# Reading a designed interface: a helical minibinder on a Burkholderiaceae calcium-binding protein

## The starting design and how it sits

The target is a calcium-binding protein from Burkholderiaceae; the stretch used here may be only one domain of it.

Target sequence: MEEQLSLPFKACVRKTMASSPLPAGEQVSVTALAHGDLCRVGIFVWARWGERDVVAPLAQLVPVASNKPTRVVVADWHYWYDQNYAF

The binder is a 92-residue helical minibinder.

Starting binder sequence: SMEEALEAVLKFIRKIGGKMSPEAEELIVPIVKQFFGGPKSQRKDLEKWIKSYAPENKQVLRNFYELLKKEKKFRNSKEVKEFLKFLKKALN

Computed backbone of the complex, before any changes:
Amino acid sequence: MEEQLSLPFKACVRKTMASSPLPAGEQVSVTALAHGDLCRVGIFVWARWGERDVVAPLAQLVPVASNKPTRVVVADWHYWYDQNYAF
Amino acid sequence: SMEEALEAVLKFIRKIGGKMSPEAEELIVPIVKQFFGGPKSQRKDLEKWIKSYAPENKQVLRNFYELLKKEKKFRNSKEVKEFLKFLKKALN
């Protein structure tokens, strides 16, 4: 799932989430996976937001002008995440 | 080390998963990753973010604080003690 992310990539924040300080519509640079994830709640990434580095859920972020493998992987993740949220 | 503490705290979160909803875990995990995996210089921003939480989200973190504080395997961990001190300040 996350194996094909080409880091770094630019992304837009698609919605607010309680798990992240990022406001909807902001543009960030996704710089790394947030390692050490043994938890059931999905994929977190390090995102450069202005002068800050924050941890945010990958589900919050939409790649902008990134390569096709990154767009596909993130879109696949959004699909699975959104189905779990809908259920 | 901070990296070792991160792994141990994430394992602890998995262990107590039955006492937490997935929503609570989703709130806690990025805070833990940010504190242990991020630069010390950005802890003030993390504190400000936690202080801005709605009361129900703060209560999730208070519950986690109490569970973590009671865990015997962390009582000699400098890193976890530092995190507990940080959380107490942020939730005050």

Nobody has measured binding for any of these designs: the structures and the outcomes alike are computed by a structure prediction model.

In the starting pose, helix 2 of the binder does most of the work. At one end, E25 pairs its negative charge with the target's R40, and E26 hydrogen-bonds to the target's Y81. In the middle, V29 and P30 rest against a greasy patch that includes the target's F44. Further along, K33 and Q34 hydrogen-bond to the target's backbone. Helix 1 adds lighter contacts near the target's L38 and R40. Helix 3 brings D45 to the target's R52 and lays W49 over the target's S20 and P21.

Each step below changes one or more binder residues in the template, the best design so far. A change is carried forward only if the new design is predicted to be better.

## Helix 1 and the first turns of helix 2

The first step is R14M + P22D + E26V. In the template, R14 touches the target's L38, P22 leans on R40, and E26 touches V41 and hydrogen-bonds to Y81. Per the model, the trio probably does not alter affinity for the target, so the template stays. M14 keeps L38, D22 moves over to the target's F87, and V26 touches V41 and F87 but loses the bond to Y81. Contacts lost and gained perhaps roughly cancel.

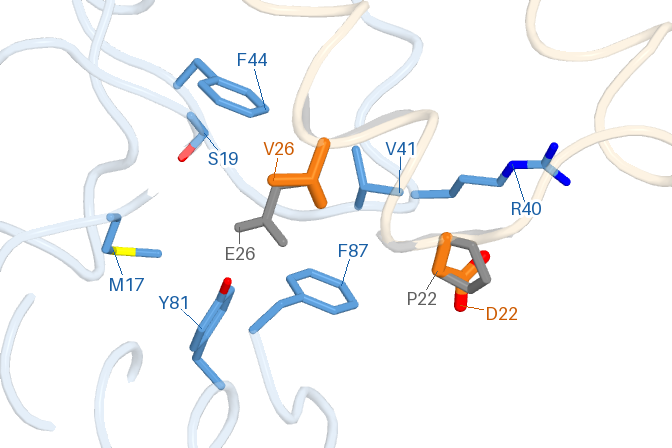
E26V and P22D, with the old side chains gray, the new ones orange, and the target's M17, S19, R40, V41, F44, Y81 and F87 blue. In every panel, a dashed line is a polar contact in that particular model; the text follows the consensus of the predictions, so the two can differ.

Next comes R14Y + Q34D + D45N. R14 sits against the target's L38. Q34 lies on W46 and hydrogen-bonds to the backbone of D53 and V55, while D45 forms a salt bridge with R52. Checked in silico, the trio looks like a severe binder downgrade, and the template stays. The model finds no pose it trusts, so there are no new contacts to read. One likely contributor is D45N, which removes a negative charge facing an arginine, but the three changes cannot be separated.

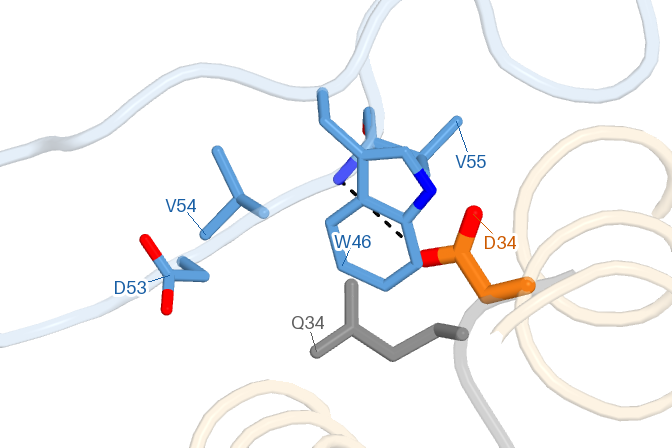
Q34D near the target's W46, D53, V54 and V55.

The third step stays on helix 2 with P22I + L27F + V29A. P22 touches the target's R40, L27 touches A18, and V29 fills a space beside C39, V41 and F44. If the trio is introduced, the predicted verdict for binding will be strong impairment; the template is kept. Again the pose is not reliable. Alanine is smaller than valine and may leave the patch around F44 underfilled, though either of the other changes could also be to blame.

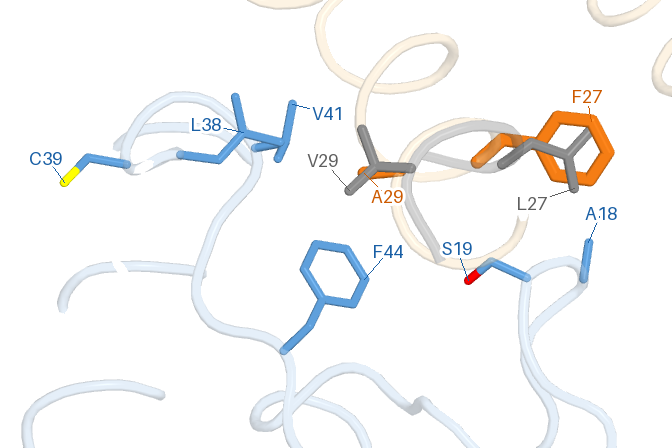
V29A and L27F near the target's A18, S19, L38, C39, V41 and F44.

Now R14H + E26R + K33F. R14 and E26 have the contacts already described. K33 hydrogen-bonds to the backbone of the target's A34 and H35 and lies against V55. The trio: no real change in predicted binding, and the template stays. H14 holds no steady contact. R26 still touches V41 and now hydrogen-bonds to its backbone, and F33 covers A34, H35 and V55. Phenylalanine probably swaps polar contact for greasy contact at position 33, with little net effect in this company.

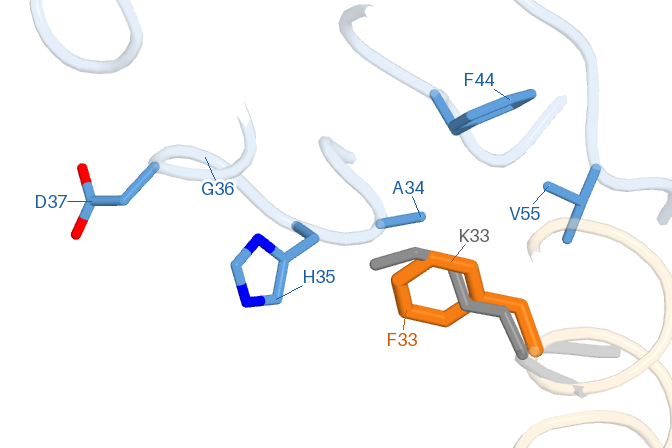
K33F near the target's A34, H35, G36, D37, F44 and V55.

## The aromatic residue on helix 3

A single change, W49Y, tests the tryptophan that covers the target's S20 and P21. Per the model, W49Y probably lowers affinity for the target, and by a lot, so W49 remains in the template. No dependable pose comes back. Tyrosine is a smaller aromatic, but that alone hardly explains so large a drop, and the contacts offer no further clue.

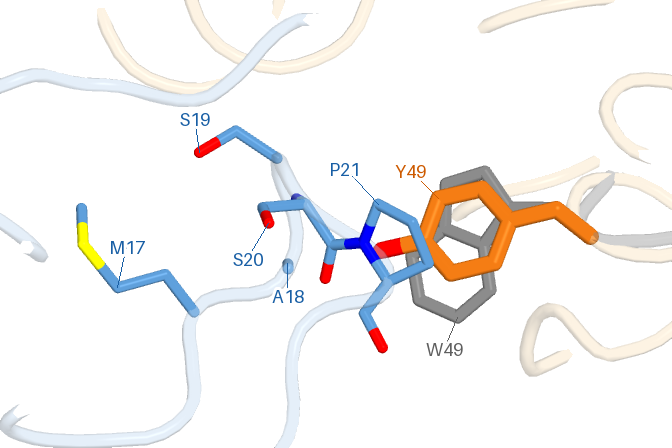
W49Y, laid onto the earlier design's pose, near the target's M17, A18, S19, S20 and P21.

## Helix 1 and the charged positions of helix 2

K11F changes a helix 1 residue that has no steady contact with the target. Checked in silico, it looks like a wash, and the template is unchanged. F11 makes no steady contact either, although L6 nearby now reaches the target's H35. The likely reason is simply that position 11 lies outside the working interface.

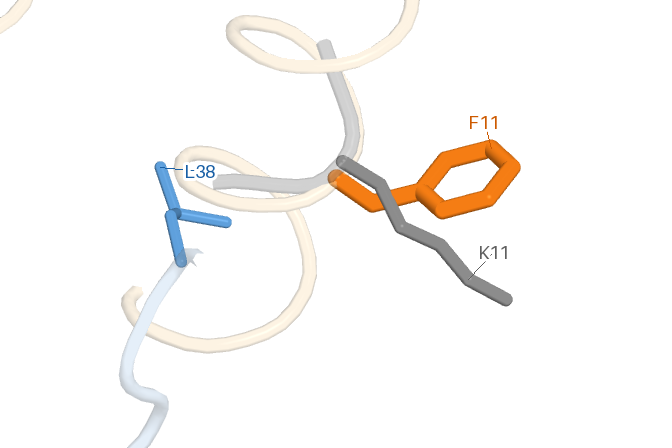
K11F, with the target's L38 drawn.

The next step is I13L + E26K + Q42R. I13 only grazes the target's C39, and E26 has its usual contacts with V41 and Y81. Q42, on helix 3, lies on R52 and hydrogen-bonds to the backbone of D53. If the three go in together, the predicted verdict will be severe impairment, and the template holds. The pose is not trustworthy. Q42R would bring a positive charge up to the target's R52, a plausible source of repulsion, but the step does not isolate it.

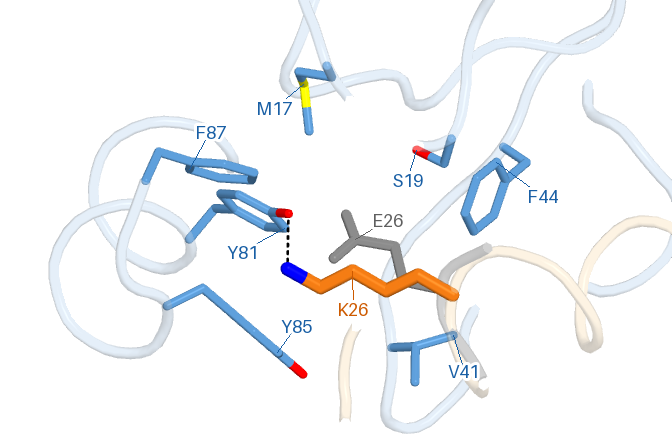
E26K near the target's M17, S19, V41, F44, Y81, Y85 and F87.

Then E25K + L27F + Q34M. E25 forms the salt bridge with the target's R40 and also touches C39 and V41. L27 meets A18, and Q34 holds the backbone of D53 and V55. The trio: a much worse binder, as predicted, and it is not carried forward. No confident placement emerges. E25K sets a positive charge opposite R40, and that may well hurt, though L27F and Q34M arrive with it.

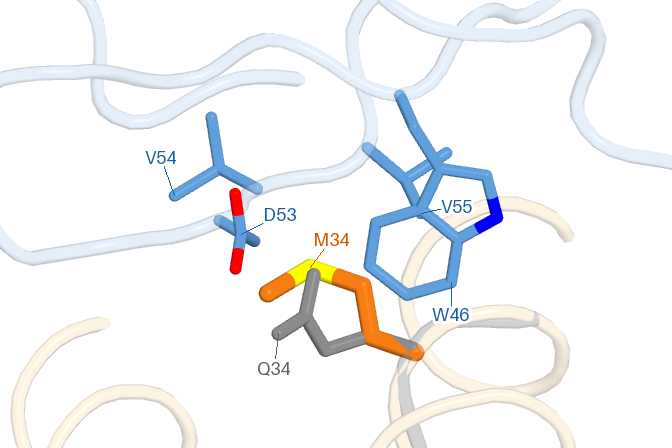
Q34M, laid onto the earlier design's pose, near the target's W46, D53, V54 and V55.

L10F + R14Y + E26L makes this end of the binder greasier. L10 rests on the target's G36, R14 on L38, and E26 on V41 with its bond to Y81. Per the model, the trio probably lowers affinity for the target, and the template stays. F10 gains C39, Y14 hardly reaches R40, and L26 keeps V41 but not the bond to Y81. That lost bond is not a sufficient explanation, since E26V lost it earlier in a trio without penalty. The contacts leave the cause open.

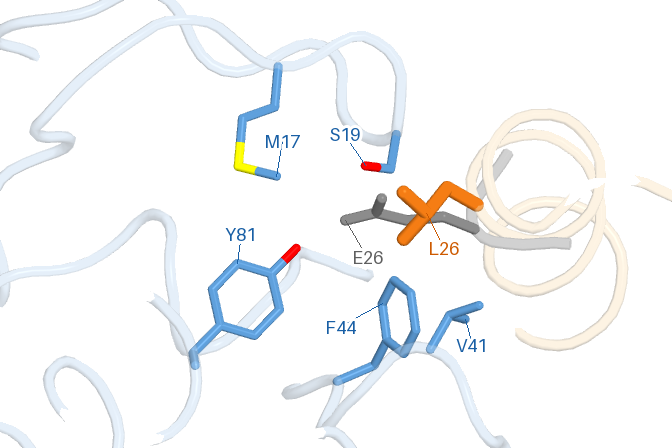
E26L near the target's M17, S19, V41, F44 and Y81.

## The loop after helix 3 and the middle of helix 2

Y53L is a change in the loop after helix 3, where Y53 only brushes the target's A18. Checked in silico, it looks like a wash, so Y53 stays in the template. L53 has no steady contact. Other residues shift slightly: L10 gains C39, L27 loses A18, and K33 trades one backbone bond, at H35, for another at D37. With so little contact at position 53 to begin with, there was probably little to lose.

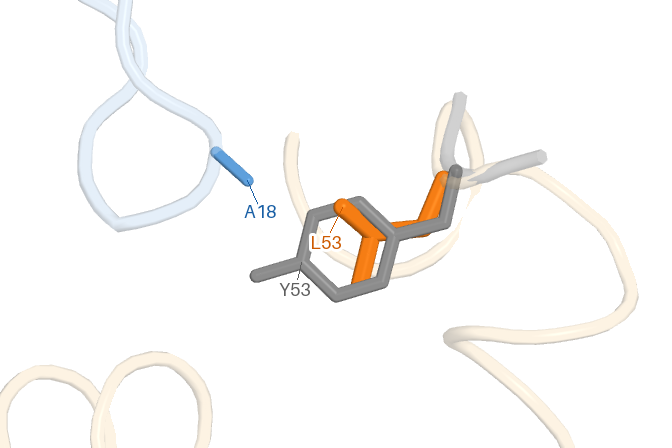
Y53L near the target's A18.

K33I returns to the middle of helix 2, where K33 hydrogen-bonds to the backbone of the target's A34 and H35 and touches V55. If K33I is introduced, the predicted verdict for binding will be improvement, and I33 joins the template. The side chain's hydrogen bonds are gone; instead it rests on A34, W46 and V55. An uncharged, greasy side chain probably suits these neighbors better than lysine, and here the change stands alone.

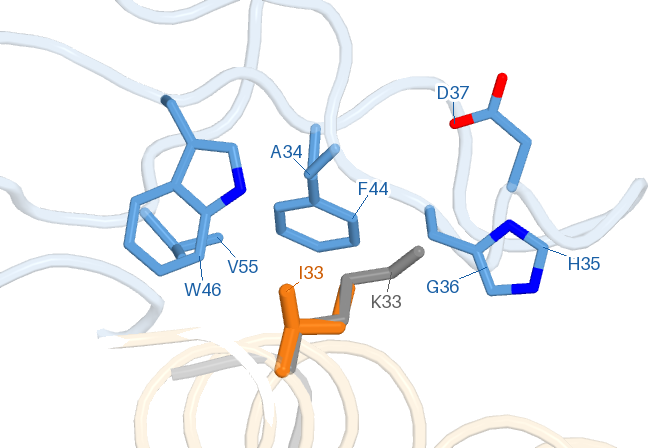
K33I near the target's A34, H35, G36, D37, F44, W46 and V55.

## The arginine contacts and the far side of the groove

L10M + R14L + E25F works around the target's R40. In the current template L10 touches H35, R14 touches L38, and E25 touches V41 while pairing with R40. The trio: a worse binder, by prediction, so the template stays. M10 adds L38 and L14 shifts to V41, but F25 keeps only V41. The backbones of G17 and M20 also lose their hydrogen bonds to R40. Removing the negative charge opposite R40 is a likely part of the cost, though not a proven one.

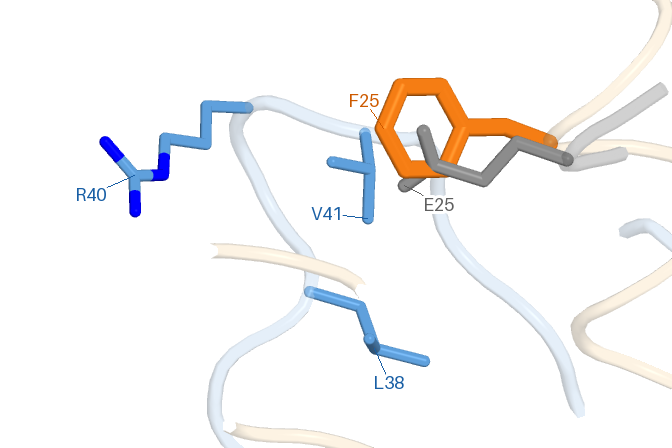
E25F near the target's L38, R40 and V41.

P30A + Q42E + W49Y spans helices 2 and 3. P30 rests on the target's S19, F44 and V55. Q42 touches R52 and bonds to the backbone of D53, and W49 covers S19, S20 and P21. Per the model, the trio probably boosts affinity for the target, and all three changes enter the template. A30 keeps S19 and F44. E42 keeps its old contacts and adds a salt bridge with R52. Y49 hydrogen-bonds to the backbone of M17, A18 and S20 while still covering S20 and P21. The new charge pair is a reasonable candidate for the gain, but credit belongs to the group. W49Y alone looked harmful in the starting design, so its effect seems to depend on its surroundings.

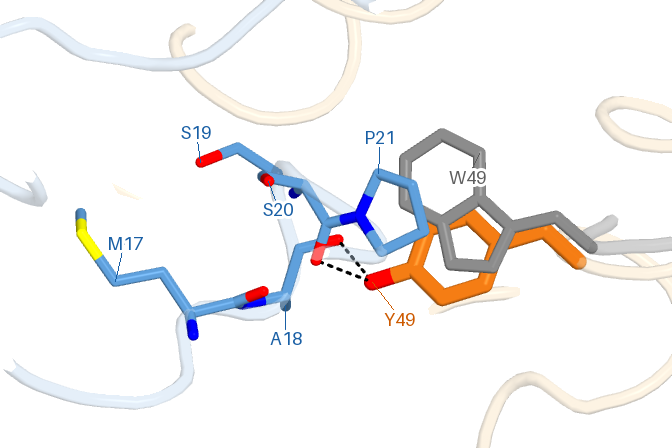
W49Y near the target's M17, A18, S19, S20 and P21.

## The start of helix 2 and its far end

P22W + Q34V + G38M changes both ends of helix 2 and the loop beyond. P22 now touches the target's Y85. Q34 bonds to the backbone of D53 and V55, and G38 barely meets W46. Checked in silico, the trio looks like a severe downgrade, and the template stays. W22 spreads over R40, V41, Y81, N84 and Y85, and M38 gains W46, but V34 keeps only V55. Valine cannot replace the hydrogen bonds of the glutamine side chain, which may outweigh the added surface.

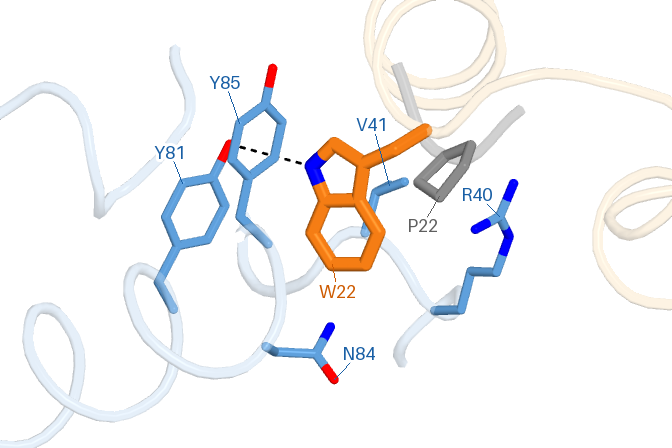
P22W near the target's R40, V41, Y81, N84 and Y85.

P22V tries a smaller greasy residue at the same place, where P22 touches the target's Y85. If P22V is introduced, the predicted verdict will be no change, and P22 stays. V22 keeps Y85 and adds R40, probably too small a gain in contact to matter.

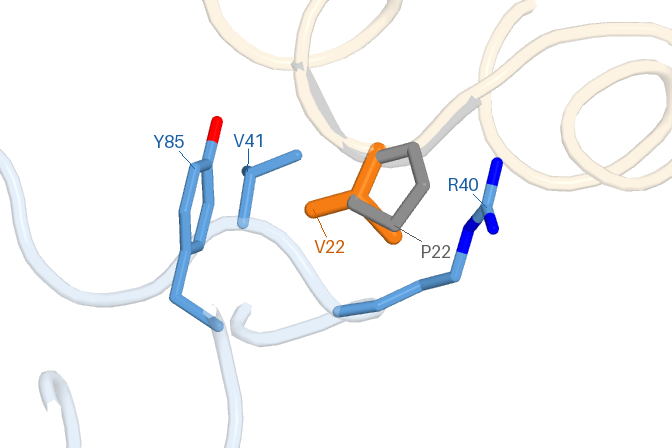
P22V near the target's R40, V41 and Y85.

P22F + L46Y + Y53L combines three sites. P22 touches the target's Y85, L46 on helix 3 touches nothing steadily, and Y53 now hydrogen-bonds to the backbone of A18. The trio: a better binder, by prediction, and it becomes the new template. F22 reaches V41, Y81 and Y85, Y46 lands on P21, and L53 merely grazes A18. The two added aromatics probably cover more of the target, but the step does not show which one matters.

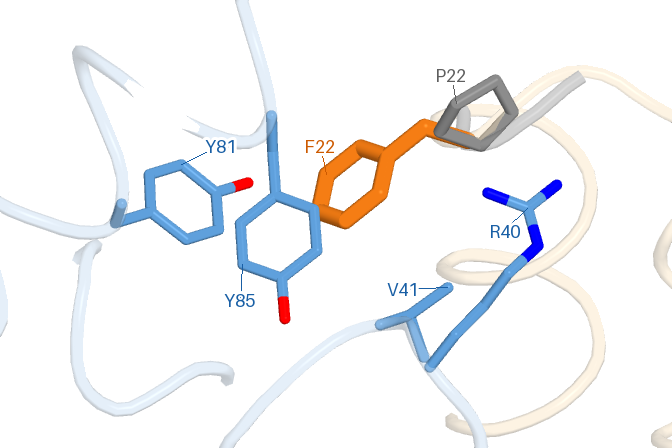
P22F near the target's R40, V41, Y81 and Y85.

## Charges and hydrogen bonds across the interface

E25Q + Q34K + D45N alters three polar contacts. E25 pairs with the target's R40 and D45 with R52. Q34 touches W46 and V54 and bonds to the backbone of D53 and V55. Per the model, the trio probably lowers affinity for the target by a wide margin, and it is dropped. Q25 keeps only V41, K34 only V55, and N45 touches R52 without a salt bridge. Losing two negative charges that face arginines is a likely cause, with the loss of Q34 mixed in.

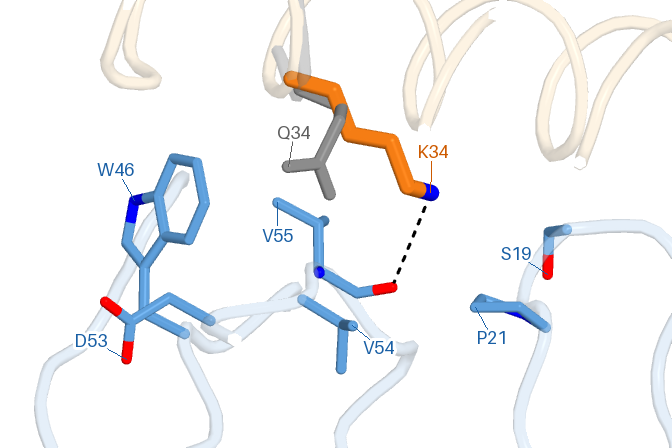
Q34K near the target's S19, P21, W46, D53, V54 and V55.

Y49W restores the original tryptophan in the present template, where Y49 covers the target's S20 and P21 and bonds to the backbone of A18 and S20. Checked in silico, it looks like a binder downgrade, and Y49 stays. W49 touches S19, S20 and P21 but makes neither hydrogen bond, which probably explains at least part of the loss.

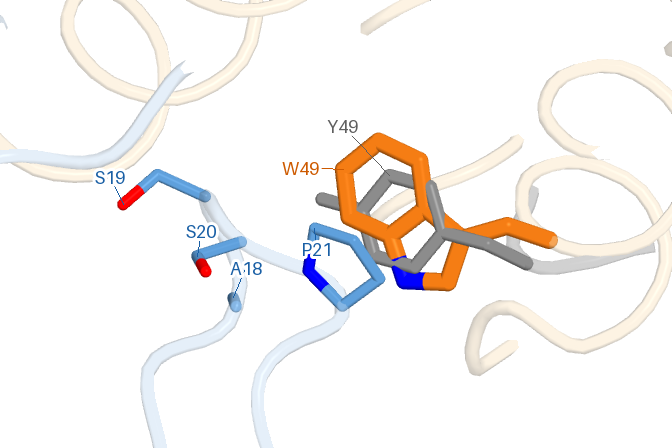
Y49W near the target's A18, S19, S20 and P21.

E26V + G37L + L53V returns to the edge of helix 2. E26 now bonds to both S19 and Y81 of the target and touches V41 and F44. G37 barely meets W46, and L53 barely meets A18. If the trio is introduced, the predicted verdict will be severe impairment, and the template stands. V26 keeps V41 and F44 but neither hydrogen bond, L37 rests on W46, and V53 touches nothing steadily. Losing both of E26's polar contacts may be costly here, though the step cannot single it out.

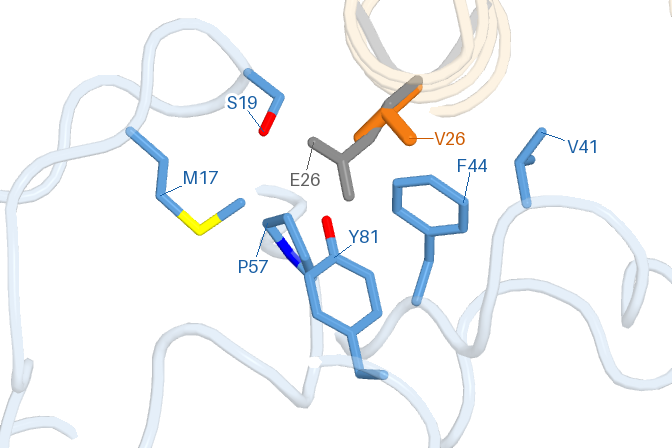
E26V near the target's M17, S19, V41, F44, P57 and Y81.

The best design overall is therefore the one that entered the template with P22F + L46Y + Y53L. It also carries K33I, P30A, Q42E and W49Y, and it is predicted to be far better than the start.

Final binder sequence: SMEEALEAVLKFIRKIGGKMSFEAEELIVAIVIQFFGGPKSERKDYEKYIKSLAPENKQVLRNFYELLKKEKKFRNSKEVKEFLKFLKKALN

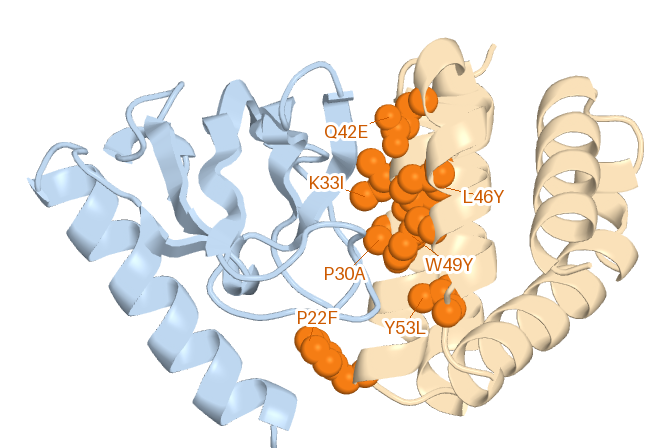
The whole final complex, with the target pale blue, the binder pale orange, and the side chains that differ from the start shown as orange spheres.

## What this target wants from a binder

The predictions favor negative charge opposite the target's two arginines: E25 for R40, and D45 with E42 for R52. Every step that removed E25 or D45 was predicted to be worse, though always alongside other changes. Positive charge at 25 or 42 is best avoided.

Between those charges, helix 2 needs a close, mostly greasy fit. Isoleucine at 33 has the clearest support, because it was tested alone. V29 and A30 sit well near F44, and the one step that trimmed V29 fared badly, in company. Q34 is worth keeping for its bonds to the target's backbone: aspartate, methionine, valine and lysine all appeared there only in steps with large predicted losses, never alone.

At the edges, context matters. Phenylalanine at 22 came with a gain, valine there was neutral, and the bulkier tryptophan came with a loss. Tyrosine at 49 is favored in the final setting but not in the starting one. E26 tolerated some replacements early, yet is best kept once it reaches both S19 and Y81. Position 11 appears to matter little, so effort is better spent on the charge pairs, the greasy center and the backbone hydrogen bonds.